Reading a minibinder interface against a Tox-REase-7 domain

The target is a Tox-REase-7 domain-containing protein from Bacillus, possibly just one domain of it: MKKEENDKEVKRLTRERNKLANKLDTKDVISDRYDLEVPKEYERKIDNSKYFSHDKGDFGEEVTKILARQNNLGKDVSDLFQVGRNGIDAAFLSEGPPPKLTIIESKASDSASFSYSDKQKKGGNAYFQDMVKSKDSRYASFRGNLAELRKKNPGLQFDFIRVETDIKITDIGFGVDELQVKNWKKID

The starting design is a minibinder of 64 residues: MRDRFDSFADYQAYSYRYLVAGPDRGSPRWRRKARELRAVIEAYRRRNPDLPADERRLLEEALA

The predicted pose of the binder on its target:
């Protein structure tokens, strides 16, 4: 009993220290800075679906939301940044201080092979700024929502990560084979 | 790669063949995933003896 409590506290402190190191480091794979135990155990039953590539993407987004909750990334504000198929996969707001918006590209695969668009390969900040600077009217709501969020959250910081979910096929549906978190910097 | 399947059996069968015959088929990771999926398919067949004949055939052919 005492060993389990000490082990849990050591794990918590280690995660807090690793999160601080992330602010100072552009390391690509940053999985060791996150608690992945709960999202790795997620399993989804597949029923009534005939379009399993869509179901893979939905599964990856579900895993990403569980990861965000387990790691206290804050309120799910993803809806503020959706622009049809060109928006942000997930966004979470922590109140701080300082407040932080974590912007996430979620990728799912059952073959351990993850594809990124040319725009996504520029890095999360560049990808996001292209949307902010776009004069296309489809992004007007996106820009307005961002402006309101900045107004309500002075000193808002931004973090850009990628969540790569490798799916295993189980006898009832999808489970997690491996889960990685990566810094969303330029992808070669 | 296919992105539409008529049943879970169809998806399992296709996914197994892709791991066995696809572009990274020699890698230790794809070999492990293929072994694990084969075991899943064999267990699925045992637990679902009343599968439609076309679904049973798809799984049998994939494992052949």
């Amino acid at each position: 009993m005492k060993k389990e409590e000490n082990d849990k506290e050591v794990k918590r402190l280690t995660r807090e220290r690793n999160k601080l190191a992330n602010k100072l480091d552009t390391k690509d794979v940053i999985s060791d800075r996150y608690d992945l135990e709960v999202p790795k155990e997620y399993e989804r039953k597949i029923d009534n679906s005939k379009y399993f590539s869509h179901d893979k993407g939905d599964f990856g987004e579900e895993v990403t939301k569980i990861l965000a909750r387990q790691n206290n990334l804050g309120k799910d504000v993803s809806d503020l940044f959706q622009v049809g198929r060109n928006g942000i996969d997930a966004a979470f707001l922590s109140e701080g201080p300082p407040p932080k918006l974590t912007i996430i590209e979620s990728k799912a695969s059952d073959s351990a092979s993850f594809s990124y668009s040319d725009k996504q390969k520029k890095g999360g900040n560049a990808y996001f700024q292209d949307m902010v600077k776009s004069k296309d009217s489809r992004y007007a709501s996106f820009r307005g929502n961002l402006a309101e969020l900045r107004k309500k959250n002075p000193g808002l910081q931004f973090d850009f990560i990628r969540v790569e979910t490798d799916i295993k096929i189980t006898d009832i549906g999808f489970g997690v084979d491996e889960l990685q978190v990566k810094n969303w910097k330029k992808i070669d | 790669m296919r992105d539409r399947f008529d049943s879970f059996a169809d998806y399992q069968a296709y996914s197994y063949r892709y791991l066995v015959a696809g572009p990274d088929r020699g890698s230790p990771r794809w070999r492990r995933k293929a072994r694990e999926l084969r075991a899943v398919i064999e267990a699925y067949r045992r637990r679902n003896p009343d599968l439609p004949a076309d679904e049973r055939r798809l799984l049998e052919e994939a494992l052949a």

The site combines an acidic patch on the target's strands (D166, D177 and E178), the hydrophobic target residues F52, I169 and F174, and loops bearing D110, S111, T170 and D171. The binder meets it mainly with two helices. Every structure and binding effect described here comes from calculation, and none from experiment. Each mutant carries one substitution in the binder and is compared with the parent sequence, meaning the best design so far.

1. What happens on changing A to L at position 43, in the second helix? Prediction: The calculation favors it, and the mutant becomes the parent sequence. Alanine makes no lasting contact with the target, whereas leucine reaches far enough to lie against target D171. Other contacts appear too: binder Q12 hydrogen-bonds to the backbone of target T170, binder Y44 meets target D171, and binder R29 meets target L24. The longer side chain may help seat the whole binder.

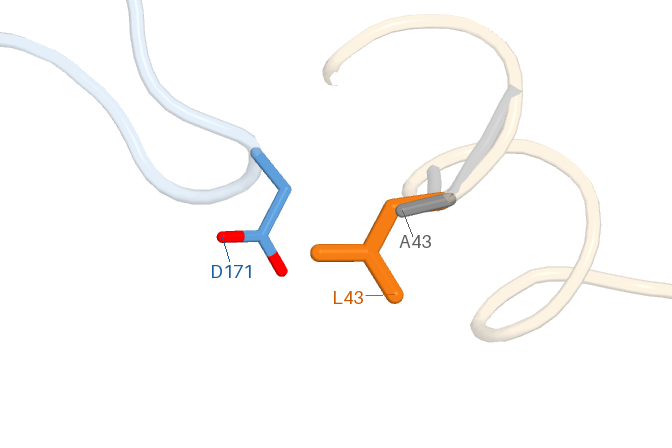
A to L at position 43 beside target D171, with the old binder laid onto the new pose; close-ups show the old side chain in gray, the new in orange and target residues in blue. In every panel, a dashed line is a polar contact in that particular model; the description keeps to bonds found in a majority of the models.

2. How does R to P at position 47, farther along that helix, fare? Prediction: It is strongly disfavored, and R47 stays. The arginine forms a salt bridge with target D171, while the proline mutant cannot be placed reliably on the target. Proline both removes the charge and lacks the backbone NH that a helix uses for hydrogen bonding, so either could be responsible.

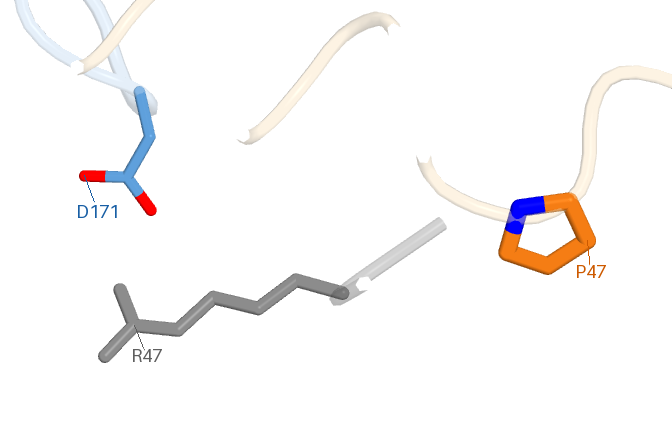
R to P at position 47, overlaid on the parent's pose near target D171.

3. What follows from S to W at position 15, in the first helix? Prediction: The substitution is very damaging and is dropped. Serine only grazes target D110 and I169, and with tryptophan the calculation finds no trustworthy arrangement of the complex. A large, rigid double ring is probably more than this space can hold.

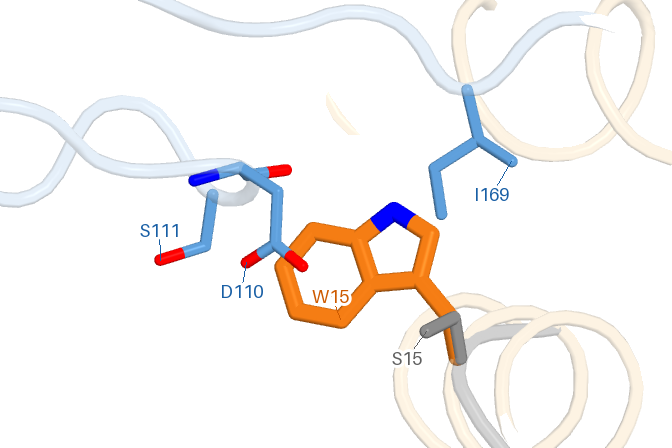
S to W at position 15, overlaid on the parent's pose with target D110, S111 and I169.

4. What about S to M at position 15? Prediction: This is advantageous, and M15 joins L43 in the parent sequence. Methionine turns serine's glancing approach into real packing against target D110 and I169. Its unbranched, flexible side chain can plausibly bend to fill the gap, offering the isoleucine a nonpolar partner without the bulk of tryptophan.

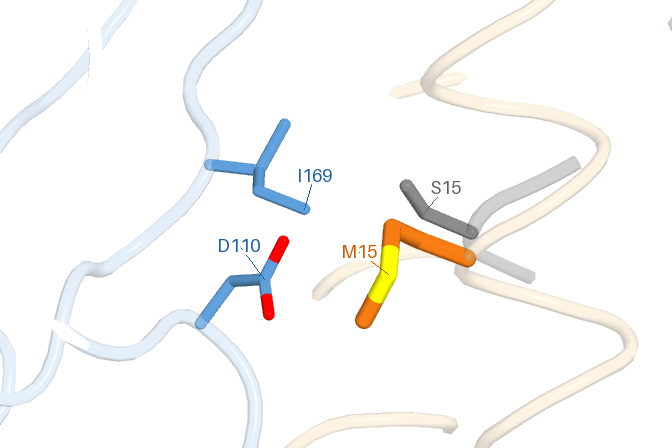
S to M at position 15 with target D110 and I169.

5. What is the effect of R to E at position 29, in the second helix? Prediction: The calculation strongly disfavors the mutant, so arginine is retained. R29 rests against target L24 and A112 and forms salt bridges with target D166 and D177. With glutamate, no dependable binding mode emerges. Reversing the charge likely replaces attraction to the acidic patch with repulsion.

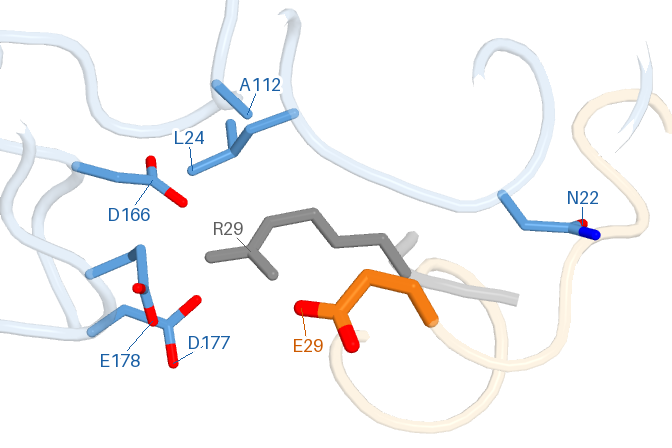
R to E at position 29, overlaid on the parent's pose among target L24, A112, D166, D177 and E178.

6. Where does M to Y at position 15 lead? Prediction: Tyrosine is highly damaging, and methionine keeps its place. M15 fits against target D110 and I169, but the mutant's position on the target is uncertain. Both aromatic residues tried here fare badly, while small serine is accommodated and methionine improves on it. The space seems to suit a slender chain better than a ring.

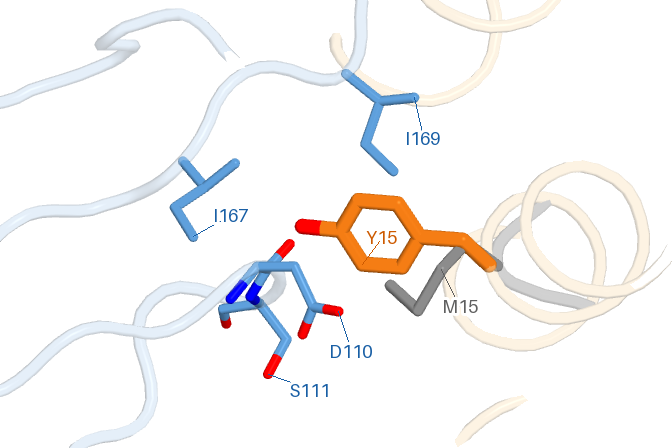
M to Y at position 15, overlaid on the parent's pose with target D110, S111, I167 and I169.

7. How does the design respond to Y to S at position 18, in the first helix? Prediction: The mutant is heavily disfavored and is set aside. Y18 only brushes target S111, and serine has no persistent target contact, a difference too small to explain the result. The losses elsewhere say more: binder Q12 and W30 give up their hydrogen bonds to the backbones of target T170 and S111, respectively, and binder R29 leaves target L24. The tyrosine may brace the binder so that other residues can reach their partners.

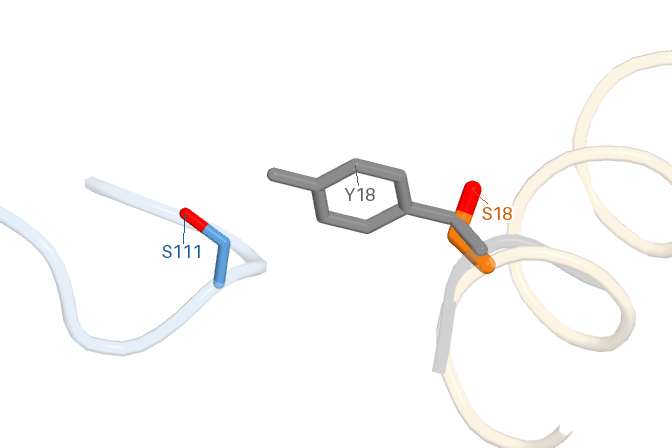
Y to S at position 18 near target S111.

8. What does Y to N at position 11, also in the first helix, do? Prediction: It does severe damage, and the parent sequence stands. Y11 lays its ring against target F52, I169 and F174 and hydrogen-bonds to target D110. The asparagine mutant yields no convincing complex. Although asparagine can form hydrogen bonds, it is presumably too short and polar to cover this hydrophobic cluster.

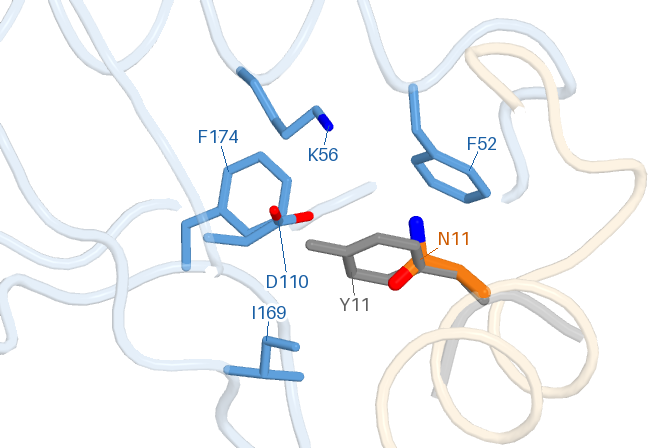
Y to N at position 11, overlaid on the parent's pose with target F52, D110, I169 and F174.

9. What comes of Q to L at the neighboring position 12? Prediction: Leucine is favored and is carried forward with M15 and L43. Glutamine hydrogen-bonds to the backbone of target T170, whereas leucine loses that bond and makes only light contact with target I169 and T170. The contacts therefore do not explain the gain. Leucine's preference for helices, or a lower cost of shedding water, might contribute.

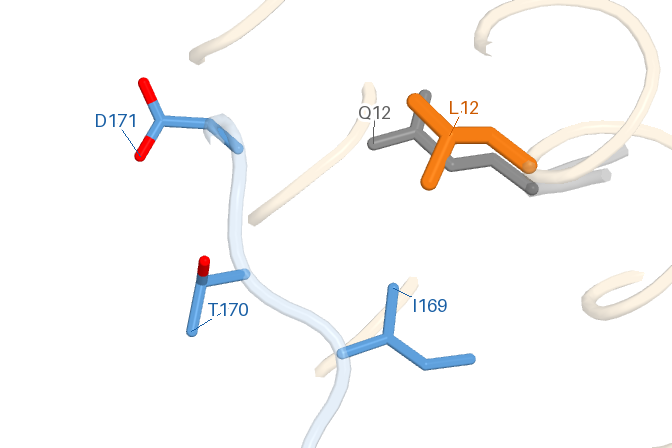
Q to L at position 12 with target I169, T170 and D171.

10. How does V to A at position 40, in the second helix, compare? Prediction: It is tolerated, with about the same result as the parent sequence, which keeps valine. V40 contacts target T170 and D171, while the smaller alanine reaches only T170. Elsewhere the packing shifts: binder F5 and F8 leave target F52 and pick up target Y51 and I46, respectively, and binder R4 loses target Y51. These gains and losses may roughly cancel.

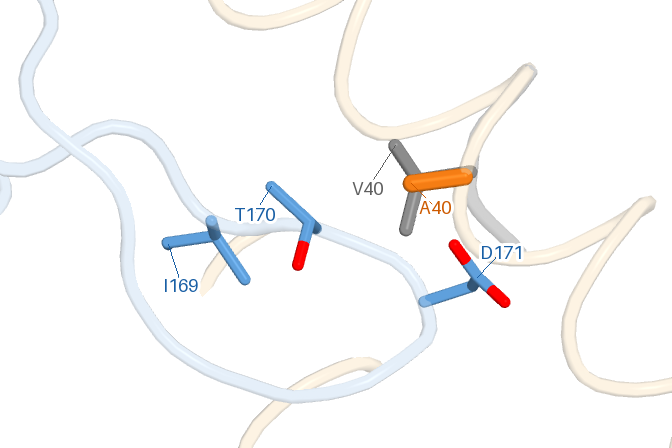
V to A at position 40 with target I169, T170 and D171.

11. What results from S to N at position 7, in the loop before the first helix? Prediction: The calculation is essentially indifferent, and serine stays. S7 skims target N48 and F52, and asparagine skims only N48. Farther away, binder R29 trades its salt bridge with target D177 for one with target E178 and loses contact with target L24. Position 7 appears peripheral enough to take either small polar residue.

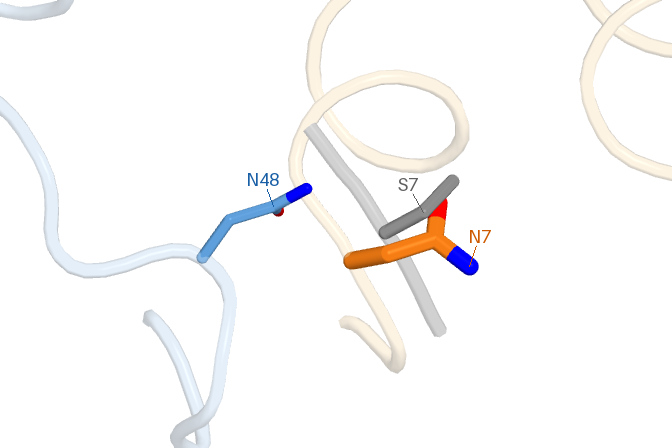
S to N at position 7 near target N48.

12. What happens with Y to R at position 11? Prediction: Arginine is strongly disfavored and is not adopted. Tyrosine's packing with target F52, I169 and F174 and its hydrogen bond to target D110 give way to a complex too uncertain to interpret. Arginine has the length that asparagine lacks and could in principle pair with an aspartate, yet it too fares badly. The shared problem is probably the missing aromatic ring.

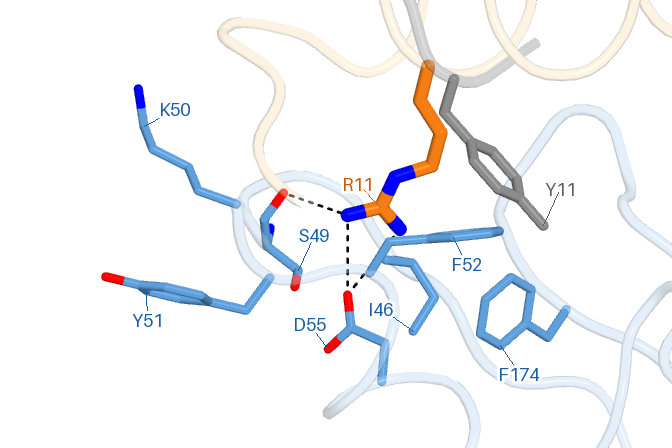
Y to R at position 11, with target residues including Y51, F52, D55 and F174.

13. How does L to K at position 12 turn out? Prediction: The substitution is very damaging, so L12 remains. Leucine sits lightly against target I169 and T170, and the lysine mutant has no well-defined placement. Since both glutamine and leucine are accommodated, polarity alone is an unlikely cause. A full charge may be costly to shield from water here.

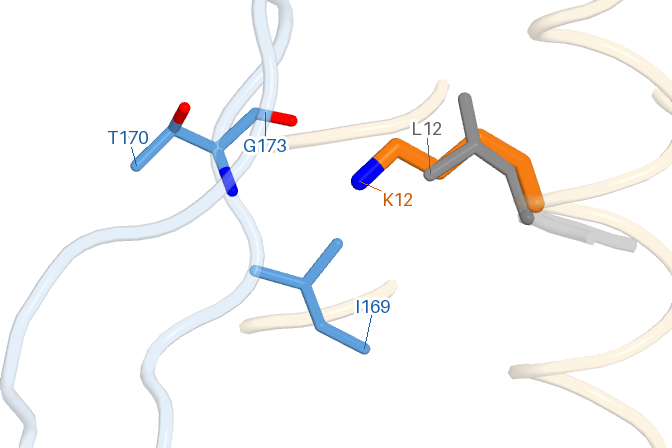
L to K at position 12, overlaid on the parent's pose with target I169, T170 and G173.

14. What is the consequence of F to L at position 8, in the first helix? Prediction: The calculation weighs heavily against it, and phenylalanine is kept. F8 nestles against target F52, D171, I172 and G173, and a backbone hydrogen bond links it to target N48. With leucine, the binder's placement becomes unreliable. Leucine is also hydrophobic, so the size and flat shape of the ring seem to matter.

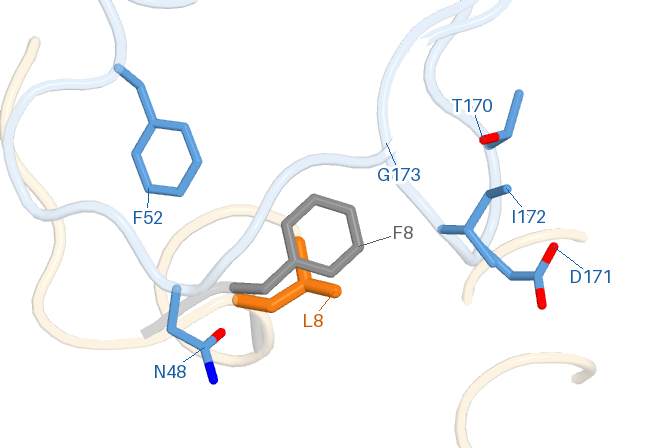
F to L at position 8, overlaid on the parent's pose with target N48, F52, D171, I172 and G173.

15. And what of F to V at position 8? Prediction: This mutant is strongly disfavored, leaving the parent sequence unchanged. Valine contacts target S49 and F52 but lacks phenylalanine's hydrogen bond to target N48 and its reach to target D171, I172 and G173. Binder R4 also loses target Y51, and binder R29 loses target L24 and its salt bridge with target D177. Like leucine, valine is probably too small to span these two parts of the target.

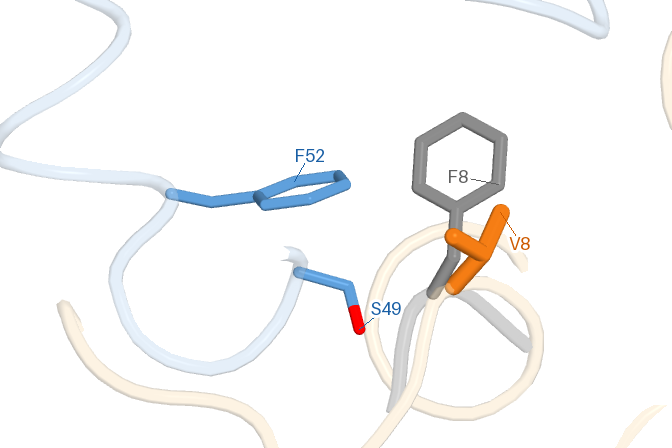
F to V at position 8 near target S49 and F52, with the old binder laid onto the new pose.

The best design overall combines A to L at position 43, S to M at position 15 and Q to L at position 12. It is predicted to be far better than the start, and its interface is modelled with confidence. Its sequence is: MRDRFDSFADYLAYMYRYLVAGPDRGSPRWRRKARELRAVIELYRRRNPDLPADERRLLEEALA

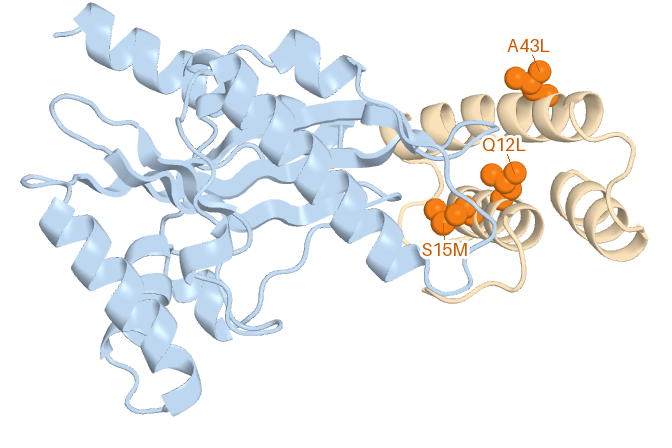
The whole final complex, with the target in pale blue, the binder in pale orange and side chains that differ from the start as orange spheres.

For this target, the predictions favor aromatic residues at binder positions 8 and 11: phenylalanine bridging target F52 and the loop from D171 to G173, and tyrosine covering target F52, I169 and F174 while hydrogen-bonding to D110. They favor flexible methionine at 15, leucine at 12 and 43, and tyrosine at 18, which may act as a support. Positive charge suits the target's aspartates, with binder R29 facing D166 and D177 and binder R47 facing D171. Binder R32 and K33 also form modelled salt bridges with the acidic patch, though neither is varied here. Positions 7 and 40 tolerate the modest changes tried. The calculations argue against aromatic rings at 15, smaller aliphatic residues at 8, asparagine or arginine at 11, lysine at 12, serine at 18, negative charge at 29 and proline at 47.